# Side-chain replacements in a minibinder against a Brevibacterium pyrophosphohydrolase

The target is a Brevibacterium protein of the nucleoside triphosphate pyrophosphohydrolase family, and the sequence used here may be a single domain of it.

Target sequence: MSKATDVREFMTACEQPVREQPTVISDVEKWERFCMLTEEFSEHKQALTALKQANENHSPSGIKDAMTELADSLVDMVYIILGTAHAYGLDFDELWGAVHRNNLTKIDPETGLVLKVNGKVQKPEGYVPVDLRSLIYPPKH

The site is a mostly helical stretch of the target, and the binder is a 74-residue miniprotein.

Starting binder sequence: MTREEWRERLRRKLSQNVETAKDAFRRFREVLREMGAAGASDDEVNDLFERFQEYLKRNGDRFGIDFSDFFDFD

This is the structural model for those sequences.
């Protein structure tokens, strides 16, 4: 069961809108979803600040607390991102699979690593970018 | 409600002991839901969101968060 399916289950129980087709949602819903993610991102930034302070103060308990807050913020941001995809009617599992498979095409089969030149990821010869638009809006035929 | 009435509604929501950014975002989302129920226009919703951005930028230090660049869409 995917993370997106888990979030859909909870959203359905909360009677939150889950759409089956790509949808331009209202500005109310758009900004509510944006604010949910922005709020959680701000908590992530606070966790980074707390971690920096705890590390500078050589506080093992402070580091554990800040790491816990950081982990919580990461999980919550992913939960919100998946819920936002459902609100817009985007099939996150399908999009994720396409992006992930495309990223794997960058791996050099001889080394099992992605080639870098000057710290910058190099795309292999014949690399094809993912076409998310066609996935979201398949041609009518 | 008018634009000015929505702005006043937000000001009142944000005038009482807002101690965390989380609380501020929760209160703003409450007003957003009220606007949706009242059929507020997209222009009214976007105006109120800009007022909330200004609030967060002014009060970010109180929350320990610098919101200066959070909402830069330009």
């Amino acid at each position: 069961m995917s993370k997106a399916t888990d979030v859909r289950e909870f959203m359905t129980a909360c009677e939150q809108p889950v759409r089956e087709q790509p949808t331009v949602i209202s500005d109310v819903e758009k900004w509510e979803r944006f604010c949910m993610l922005t709020e959680e991102f701000s908590e992530h930034k606070q966790a980074l600040t707390a971690l920096k302070q705890a590390n500078e103060n050589h506080s093992p308990s402070g580091i554990k607390d800040a790491m816990t807050e950081l982990a919580d913020s990461l999980v919550d941001m992913v939960y919100i991102i998946l819920g936002t995809a459902h609100a817009y009617g985007l099939d996150f599992d399908e999009l994720w699979g396409a992006v992930h498979r495309n990223n794997l095409t960058k791996i050099d089969p001889e080394t099992g690593l992605v080639l870098k030149v000057n710290g910058k990821v190099q795309k292999p010869e014949g690399y094809v970018p993912v076409d998310l638009r066609s996935l979201i809006y398949p041609p009518k035929h | 409600m008018t634009r000015e009435e929505w702005r006043e509604r937000l000001r009142r929501k944000l005038s009482q002991n807002v101690e965390t950014a989380k609380d501020a975002f929760r209160r703003f989302r409450e007003v957003l839901r009220e606007m949706g129920a009242a059929g507020a226009s997209d222009d009214e919703v976007n105006d109120l969101f800009e007022r909330f951005q200004e609030y967060l930028k002014r009060n970010g230090d109180r929350f320990g968060i610098d919101f200066s660049d959070f909402f830069d869409f330009d």

Running from target S26 to Q46, the site mixes hydrophobic residues (W31, F34, C35, M36) with acidic ones (D27, E32, E39, E43), the small polar T38 and S42, and the basic K45. The starting binder meets it with helix 2, helix 3 and a C-terminal loop.

All structures and binding outcomes here are computed predictions, not measurements. Each design makes its replacements in the current lead, the best binder up to that point, beginning with the starting sequence.

Design 1. For A21K, the predicted call is worse. Binder A21, in helix 2, only grazes target S42, and the lysine variant has no reliable bound arrangement. Target K45 lies about one helical turn from S42, so the new positive charge may be repelled there.

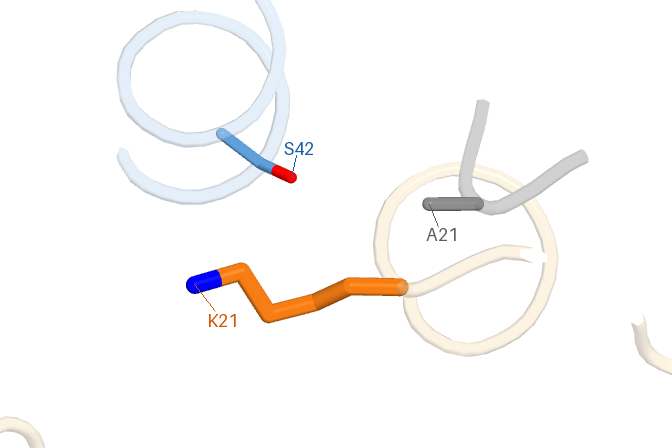
A21K is shown beside target S42, with the old side chain in gray, the new one in orange and the target residue in blue. Throughout, dashed lines are the polar contacts of just the one model drawn; the text follows the consensus of the predictions, so the two can differ.

Design 2. The predicted outcome of R33I is a loss of binding to the target. Binder R33, in helix 2, rests against target E32 and forms a salt bridge with it, whereas the variant cannot be placed with confidence. Isoleucine is short and uncharged, so losing that charge pair is a likely cause.

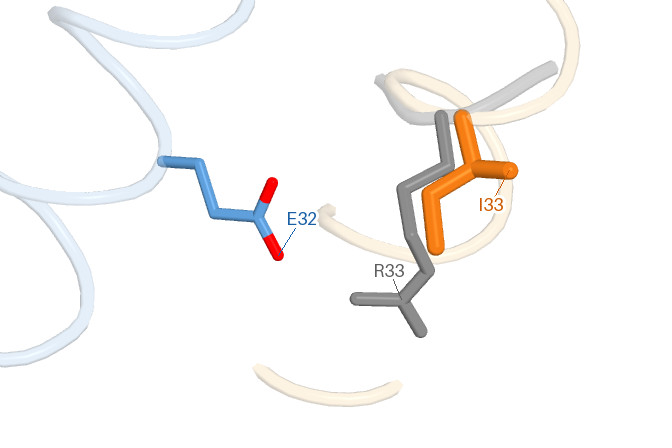
R33I is shown near target E32, with the variant laid onto the current lead's pose.

Design 3. Modelled binding by the K22N variant resembles that of the current lead. Binder K22, in helix 2, lies against target E39. Asparagine keeps that contact and hydrogen-bonds to the target's E39 backbone and to E43. Elsewhere, binder R29 gains a salt bridge to target E32, while binder F49 and I65 lose packing. These gains and losses may cancel, and the replacement is not kept.

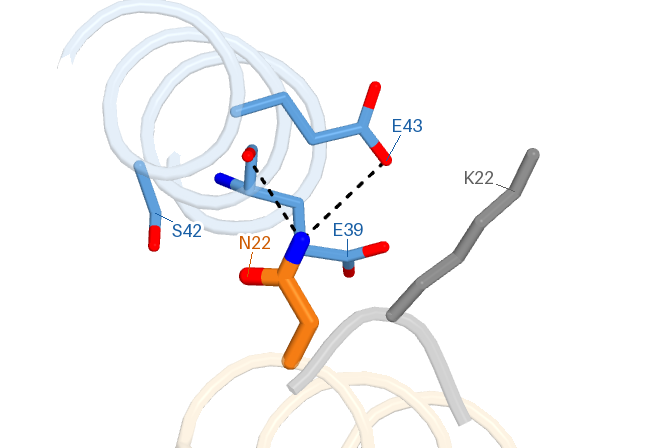
K22N is shown with target E39, S42 and E43.

Design 4. The predicted interface after F70L is plausibly as stable as before. Binder F70, in the loop, sits against target T38, F41 and K45, while the smaller leucine only brushes target F34 and T38. Giving up that packing at no clear cost suggests that the ring contributes little.

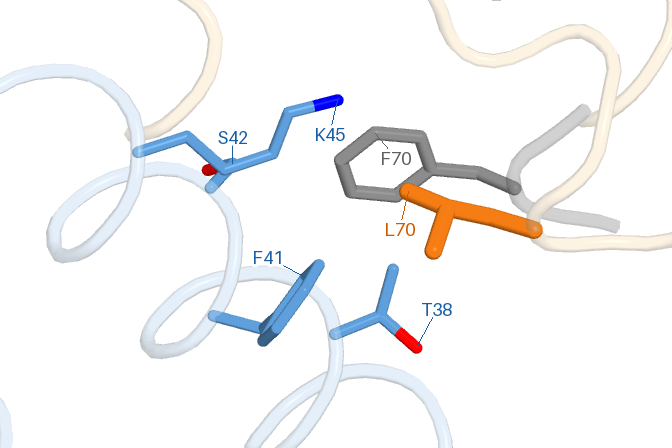
F70L is shown with target T38, F41, S42 and K45.

Design 5. Variant F25N+L32M has lower predicted affinity than the current lead. In helix 2, binder F25 covers target C35, T38 and E39, and binder L32 meets target W31 and E32. The variant has no dependable pose. Trading a large hydrophobic ring for a small amide could be costly, but so could swapping leucine for the more flexible methionine, and the effects cannot be separated.

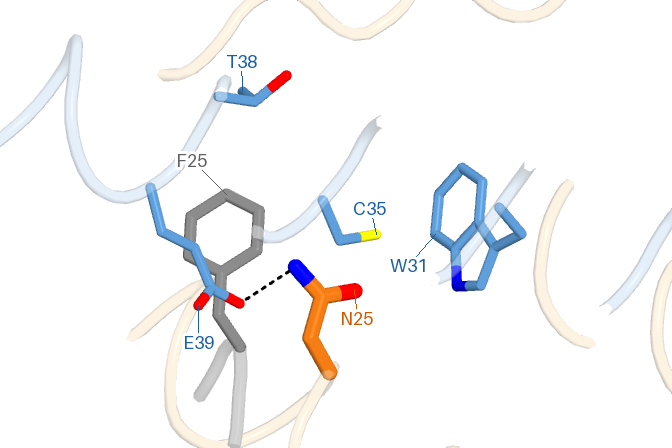
F25N is shown with target W31, C35, T38 and E39.

Design 6. For K22Y+F25Q, the computed call is worse. The replacements remove the binder's positive charge beside target E39 and put a polar side chain where a ring covers target C35 and T38. No convincing complex emerges. A polar residue at binder position 25 again accompanies a loss, although the tyrosine may share the blame.

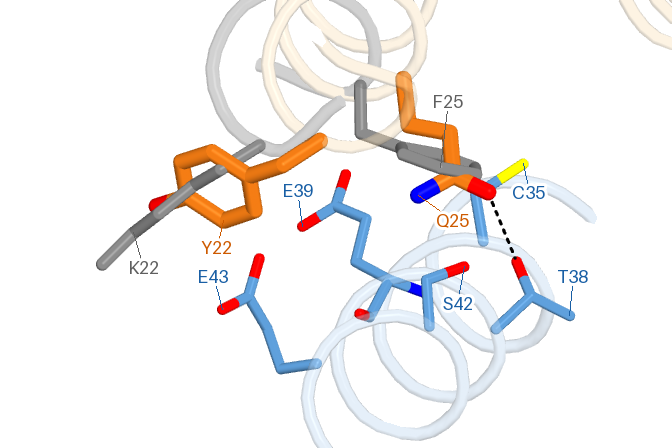
K22Y+F25Q is shown with target C35, T38, E39, S42 and E43.

Design 7. The expected outcome of F71L is no real change in binding. Binder F71, in the loop, contacts target F34 and T38, and leucine retains only F34. Neighbouring loop residues also lose some packing, while binder K22 reaches target E43. A smaller hydrophobic side chain appears adequate here, but it gives no reason to change the current lead.

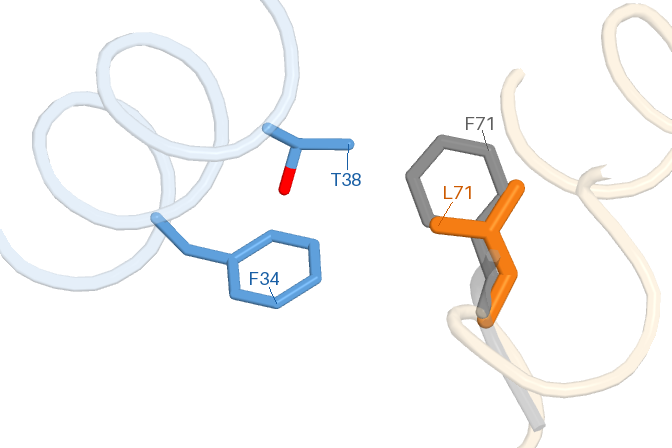
F71L is shown with target F34 and T38.

Design 8. Predicted binding by the F25W+R29F variant trails that of the current lead. Binder R29, in helix 2, stretches across target E32, C35 and M36 and forms a salt bridge with target E39, next to the patch under binder F25. The variant's placement is too uncertain to read contacts from. Phenylalanine cannot supply the salt bridge and tryptophan may be too bulky, so either could be responsible.

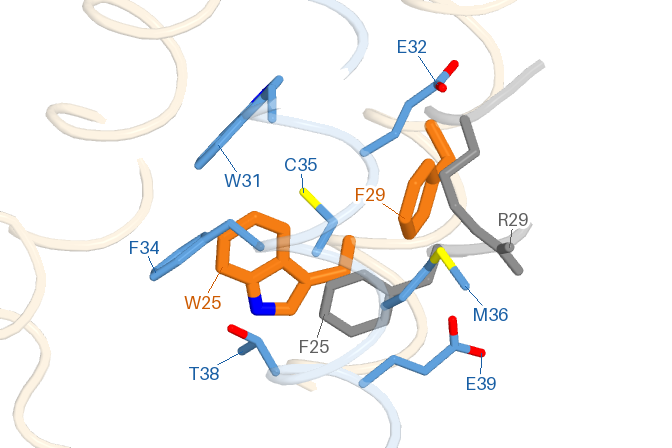
F25W+R29F is shown with target W31, E32, F34, C35, M36, T38 and E39.

Design 9. The modelled interface after R29K+L32R is plausibly less stable. No reliable pose remains to compare with the old contacts. Lysine keeps the charge of binder R29 but is shorter and lacks its broad guanidinium group, which may weaken the pairing with target E39. L32R puts a long, charged side chain where leucine lies against target W31, which could also account for the loss.

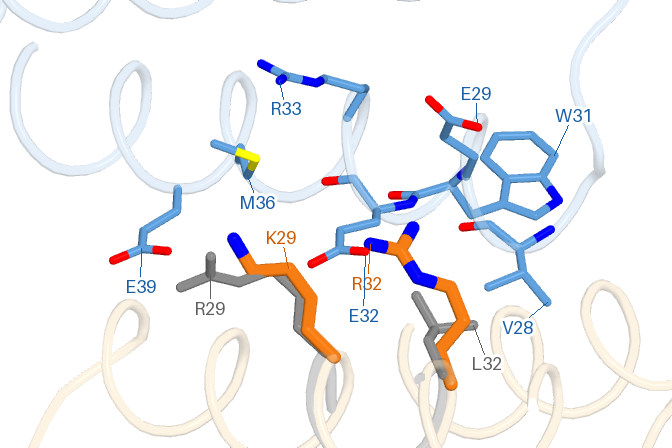
R29K+L32R is laid onto the current lead's pose, among target residues including W31, E32, M36 and E39.

Design 10. Variant K22R has a predicted affinity similar to that of the current lead. Where the binder's lysine simply touches target E39, arginine contacts target E39 and E43 and forms salt bridges with them. Surface salt bridges often barely repay the cost of displacing water, which may be why they bring no clear gain.

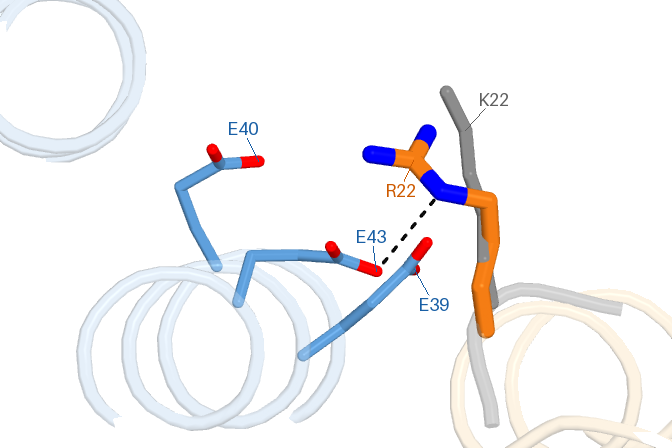
K22R is shown with target E39, E40 and E43.

Design 11. For F70W, the predicted call is no difference. Tryptophan keeps this loop position's contacts with target T38, F41 and K45 and adds S42, while binder R29 gains a salt bridge to target E32. Since leucine, phenylalanine and tryptophan fare alike, side-chain size seems to matter little at binder position 70.

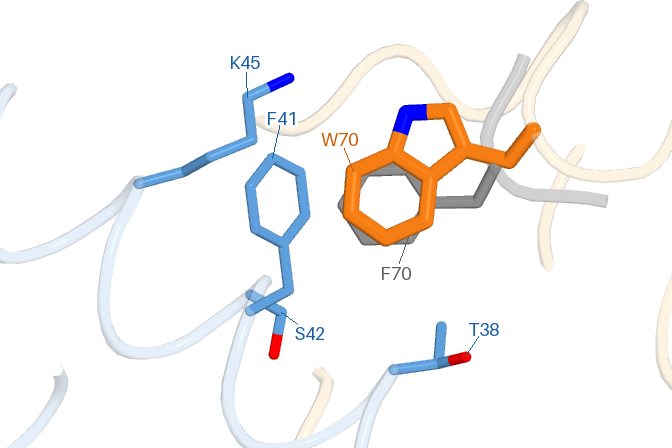
F70W is shown with target T38, F41, S42 and K45.

Design 12. The computed outcome of I65T is no real change in binding. Binder I65, in the loop, leans on target S42 and Q46, whereas the smaller, polar threonine only skims these and K45. Binder R29 also switches its salt bridge from target E39 to E32. The isoleucine's packing appears dispensable.

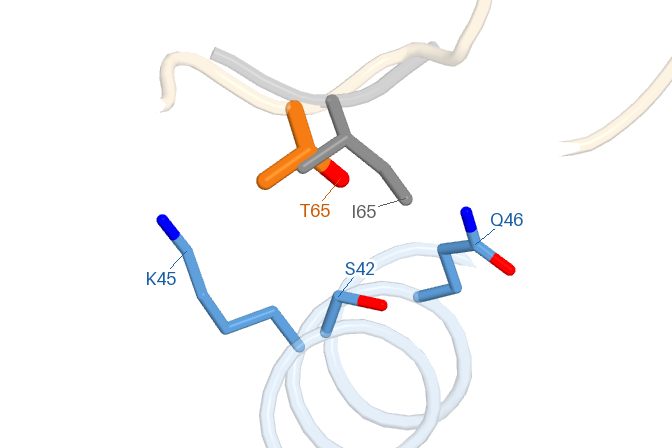
I65T is shown with target S42, K45 and Q46.

Design 13. Modelled binding by the F49M+F73M variant resembles that of the current lead. Binder F49, in helix 3, contacts target W31, F34 and C35, and binder F73, in the loop, contacts target W31 and F34. The methionines preserve all of this, suggesting that the patch accepts hydrophobic cover without a ring. The starting sequence remains the current lead.

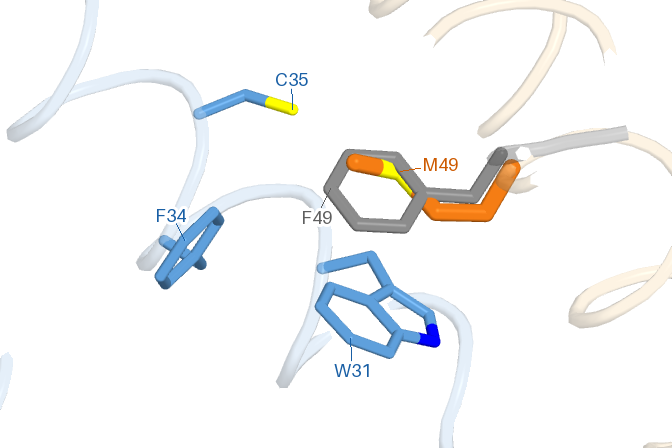
F49M is shown with target W31, F34 and C35.

Design 14. The predicted interface after V45A+F49M is plausibly more stable. Both helix 3 positions keep their partners: target D27 and V28 for the alanine, and target W31, F34 and C35 for the methionine. Binder D42 gains a hydrogen bond to the backbone of target D27, and binder N46 now rests against D27, although binder R29 loses its packing with target E32. Slimmer side chains may let helix 3 settle closer. Neither replacement is tested alone, so the credit belongs to the pair, and both are carried forward.

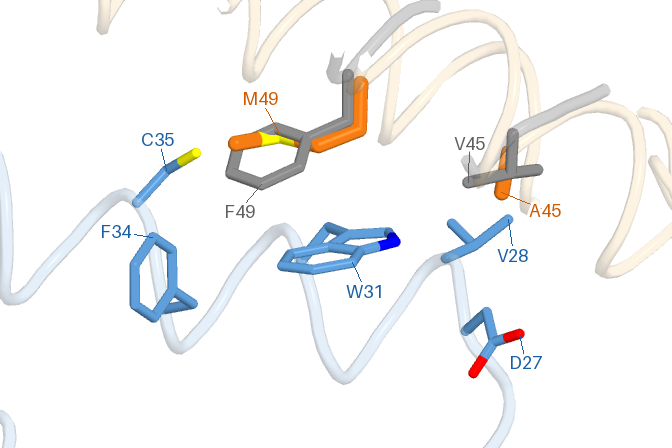
V45A+F49M is shown with target D27, V28, W31, F34 and C35.

Design 15. Variant D69W has higher predicted affinity than the current lead. Neither aspartate nor tryptophan at this binder loop position touches the target consistently, so the contacts do not explain the gain. Removing a negative charge may help against an acidic site, or the loop may favor a different shape. D69W joins V45A+F49M in the current lead.

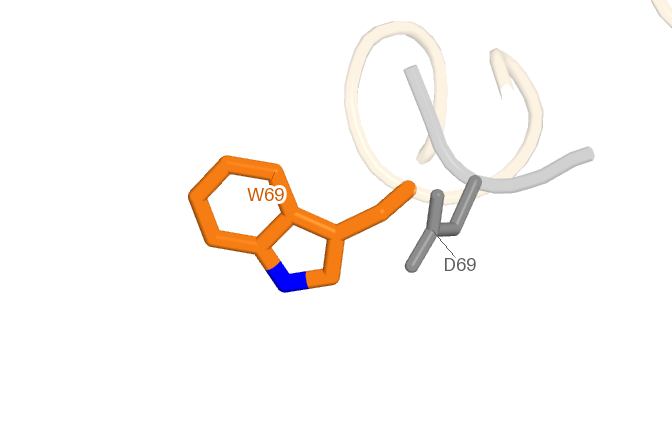
D69W is shown with no target residue close enough to be drawn.

Design 16. For L32I, the predicted call is worse. Isoleucine keeps the leucine's contacts with target W31 and E32 and adds V28. Binder R26 and R29 also gain contacts, while binder M49 loses target C35. Isoleucine branches closer to the backbone and may sit less comfortably in helix 2, but the contacts give no clear explanation. The current lead keeps L32.

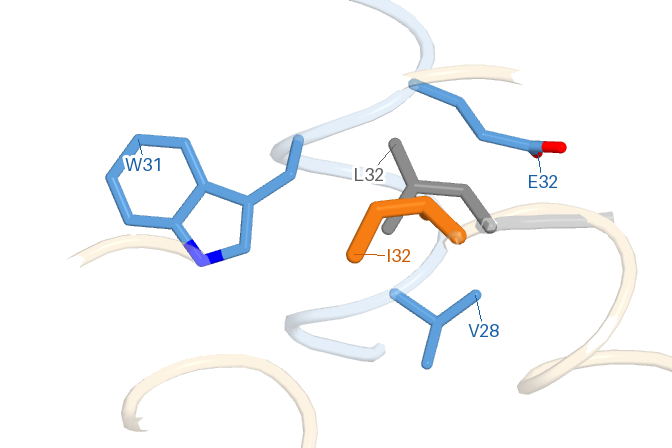
L32I is shown with target V28, W31 and E32.

Design 17. The predicted outcome of A21E is a large gain in binding. In the current lead, binder A21 makes no persistent contact. Glutamate reaches from helix 2 to lie against target S42, hydrogen-bonds to it and forms a salt bridge with target K45. The packing also shifts: binder F25 leaves target C35 and E39 for F34, and binder W69 meets target F34 as binder M49 leaves it. Together with the loss from A21K, this suggests that a charge complementary to target K45 matters here. A21E is kept.

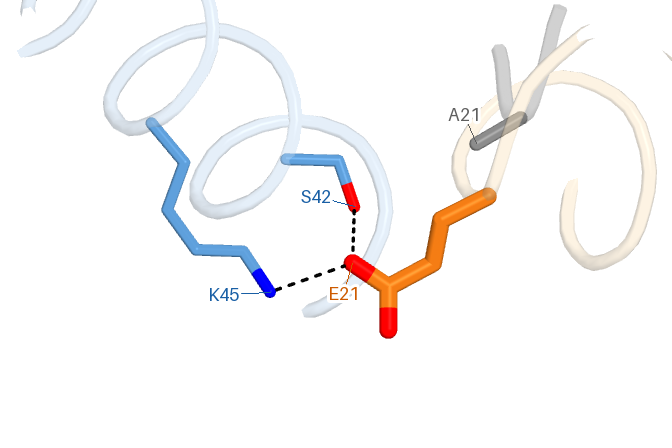
A21E is shown with target S42 and K45.

The best design overall is A21E+V45A+F49M+D69W, which has a confidently modelled interface and is predicted to bind far better than the starting binder.

Final binder sequence: MTREEWRERLRRKLSQNVETEKDAFRRFREVLREMGAAGASDDEANDLMERFQEYLKRNGDRFGIDFSWFFDFD

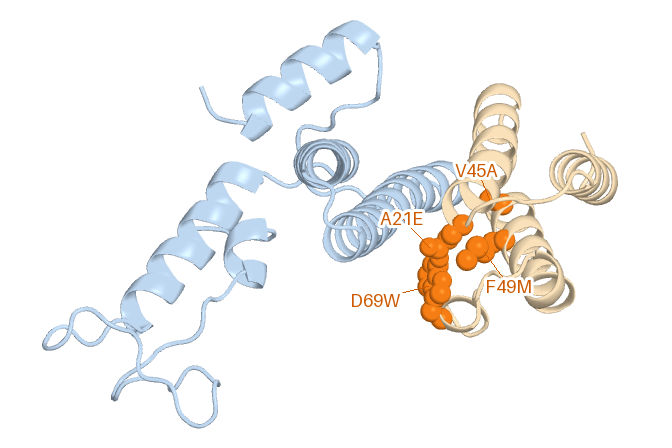
The whole final complex is shown with the target in pale blue, the binder in pale orange and the side chains that differ from the start as orange spheres.

Against this target, the predictions favor a hydrophobic centre bordered by matched charges and hydrogen bonds. Binder F25, F28, L32, M49, W69 and F73 cover the target's W31, F34, C35 and T38. Around them, the clearest preference is for glutamate at binder position 21, facing target S42 and K45, while binder K22 and R29 pair with target E43 and E39. In helix 3, the predictions favor a small A45 together with a flexible M49, with binder D42 and N46 hydrogen-bonding to target D27, and N46 also to target W31.

The predictions argue against lysine at binder position 21 and isoleucine at 32 or 33. They also caution against disturbing binder F25 and R29, although that evidence comes only from paired replacements. The single replacements tried at binder positions 22, 65, 70 and 71 make little difference even when they add contacts, so a busier interface is not by itself a sign of better predicted binding.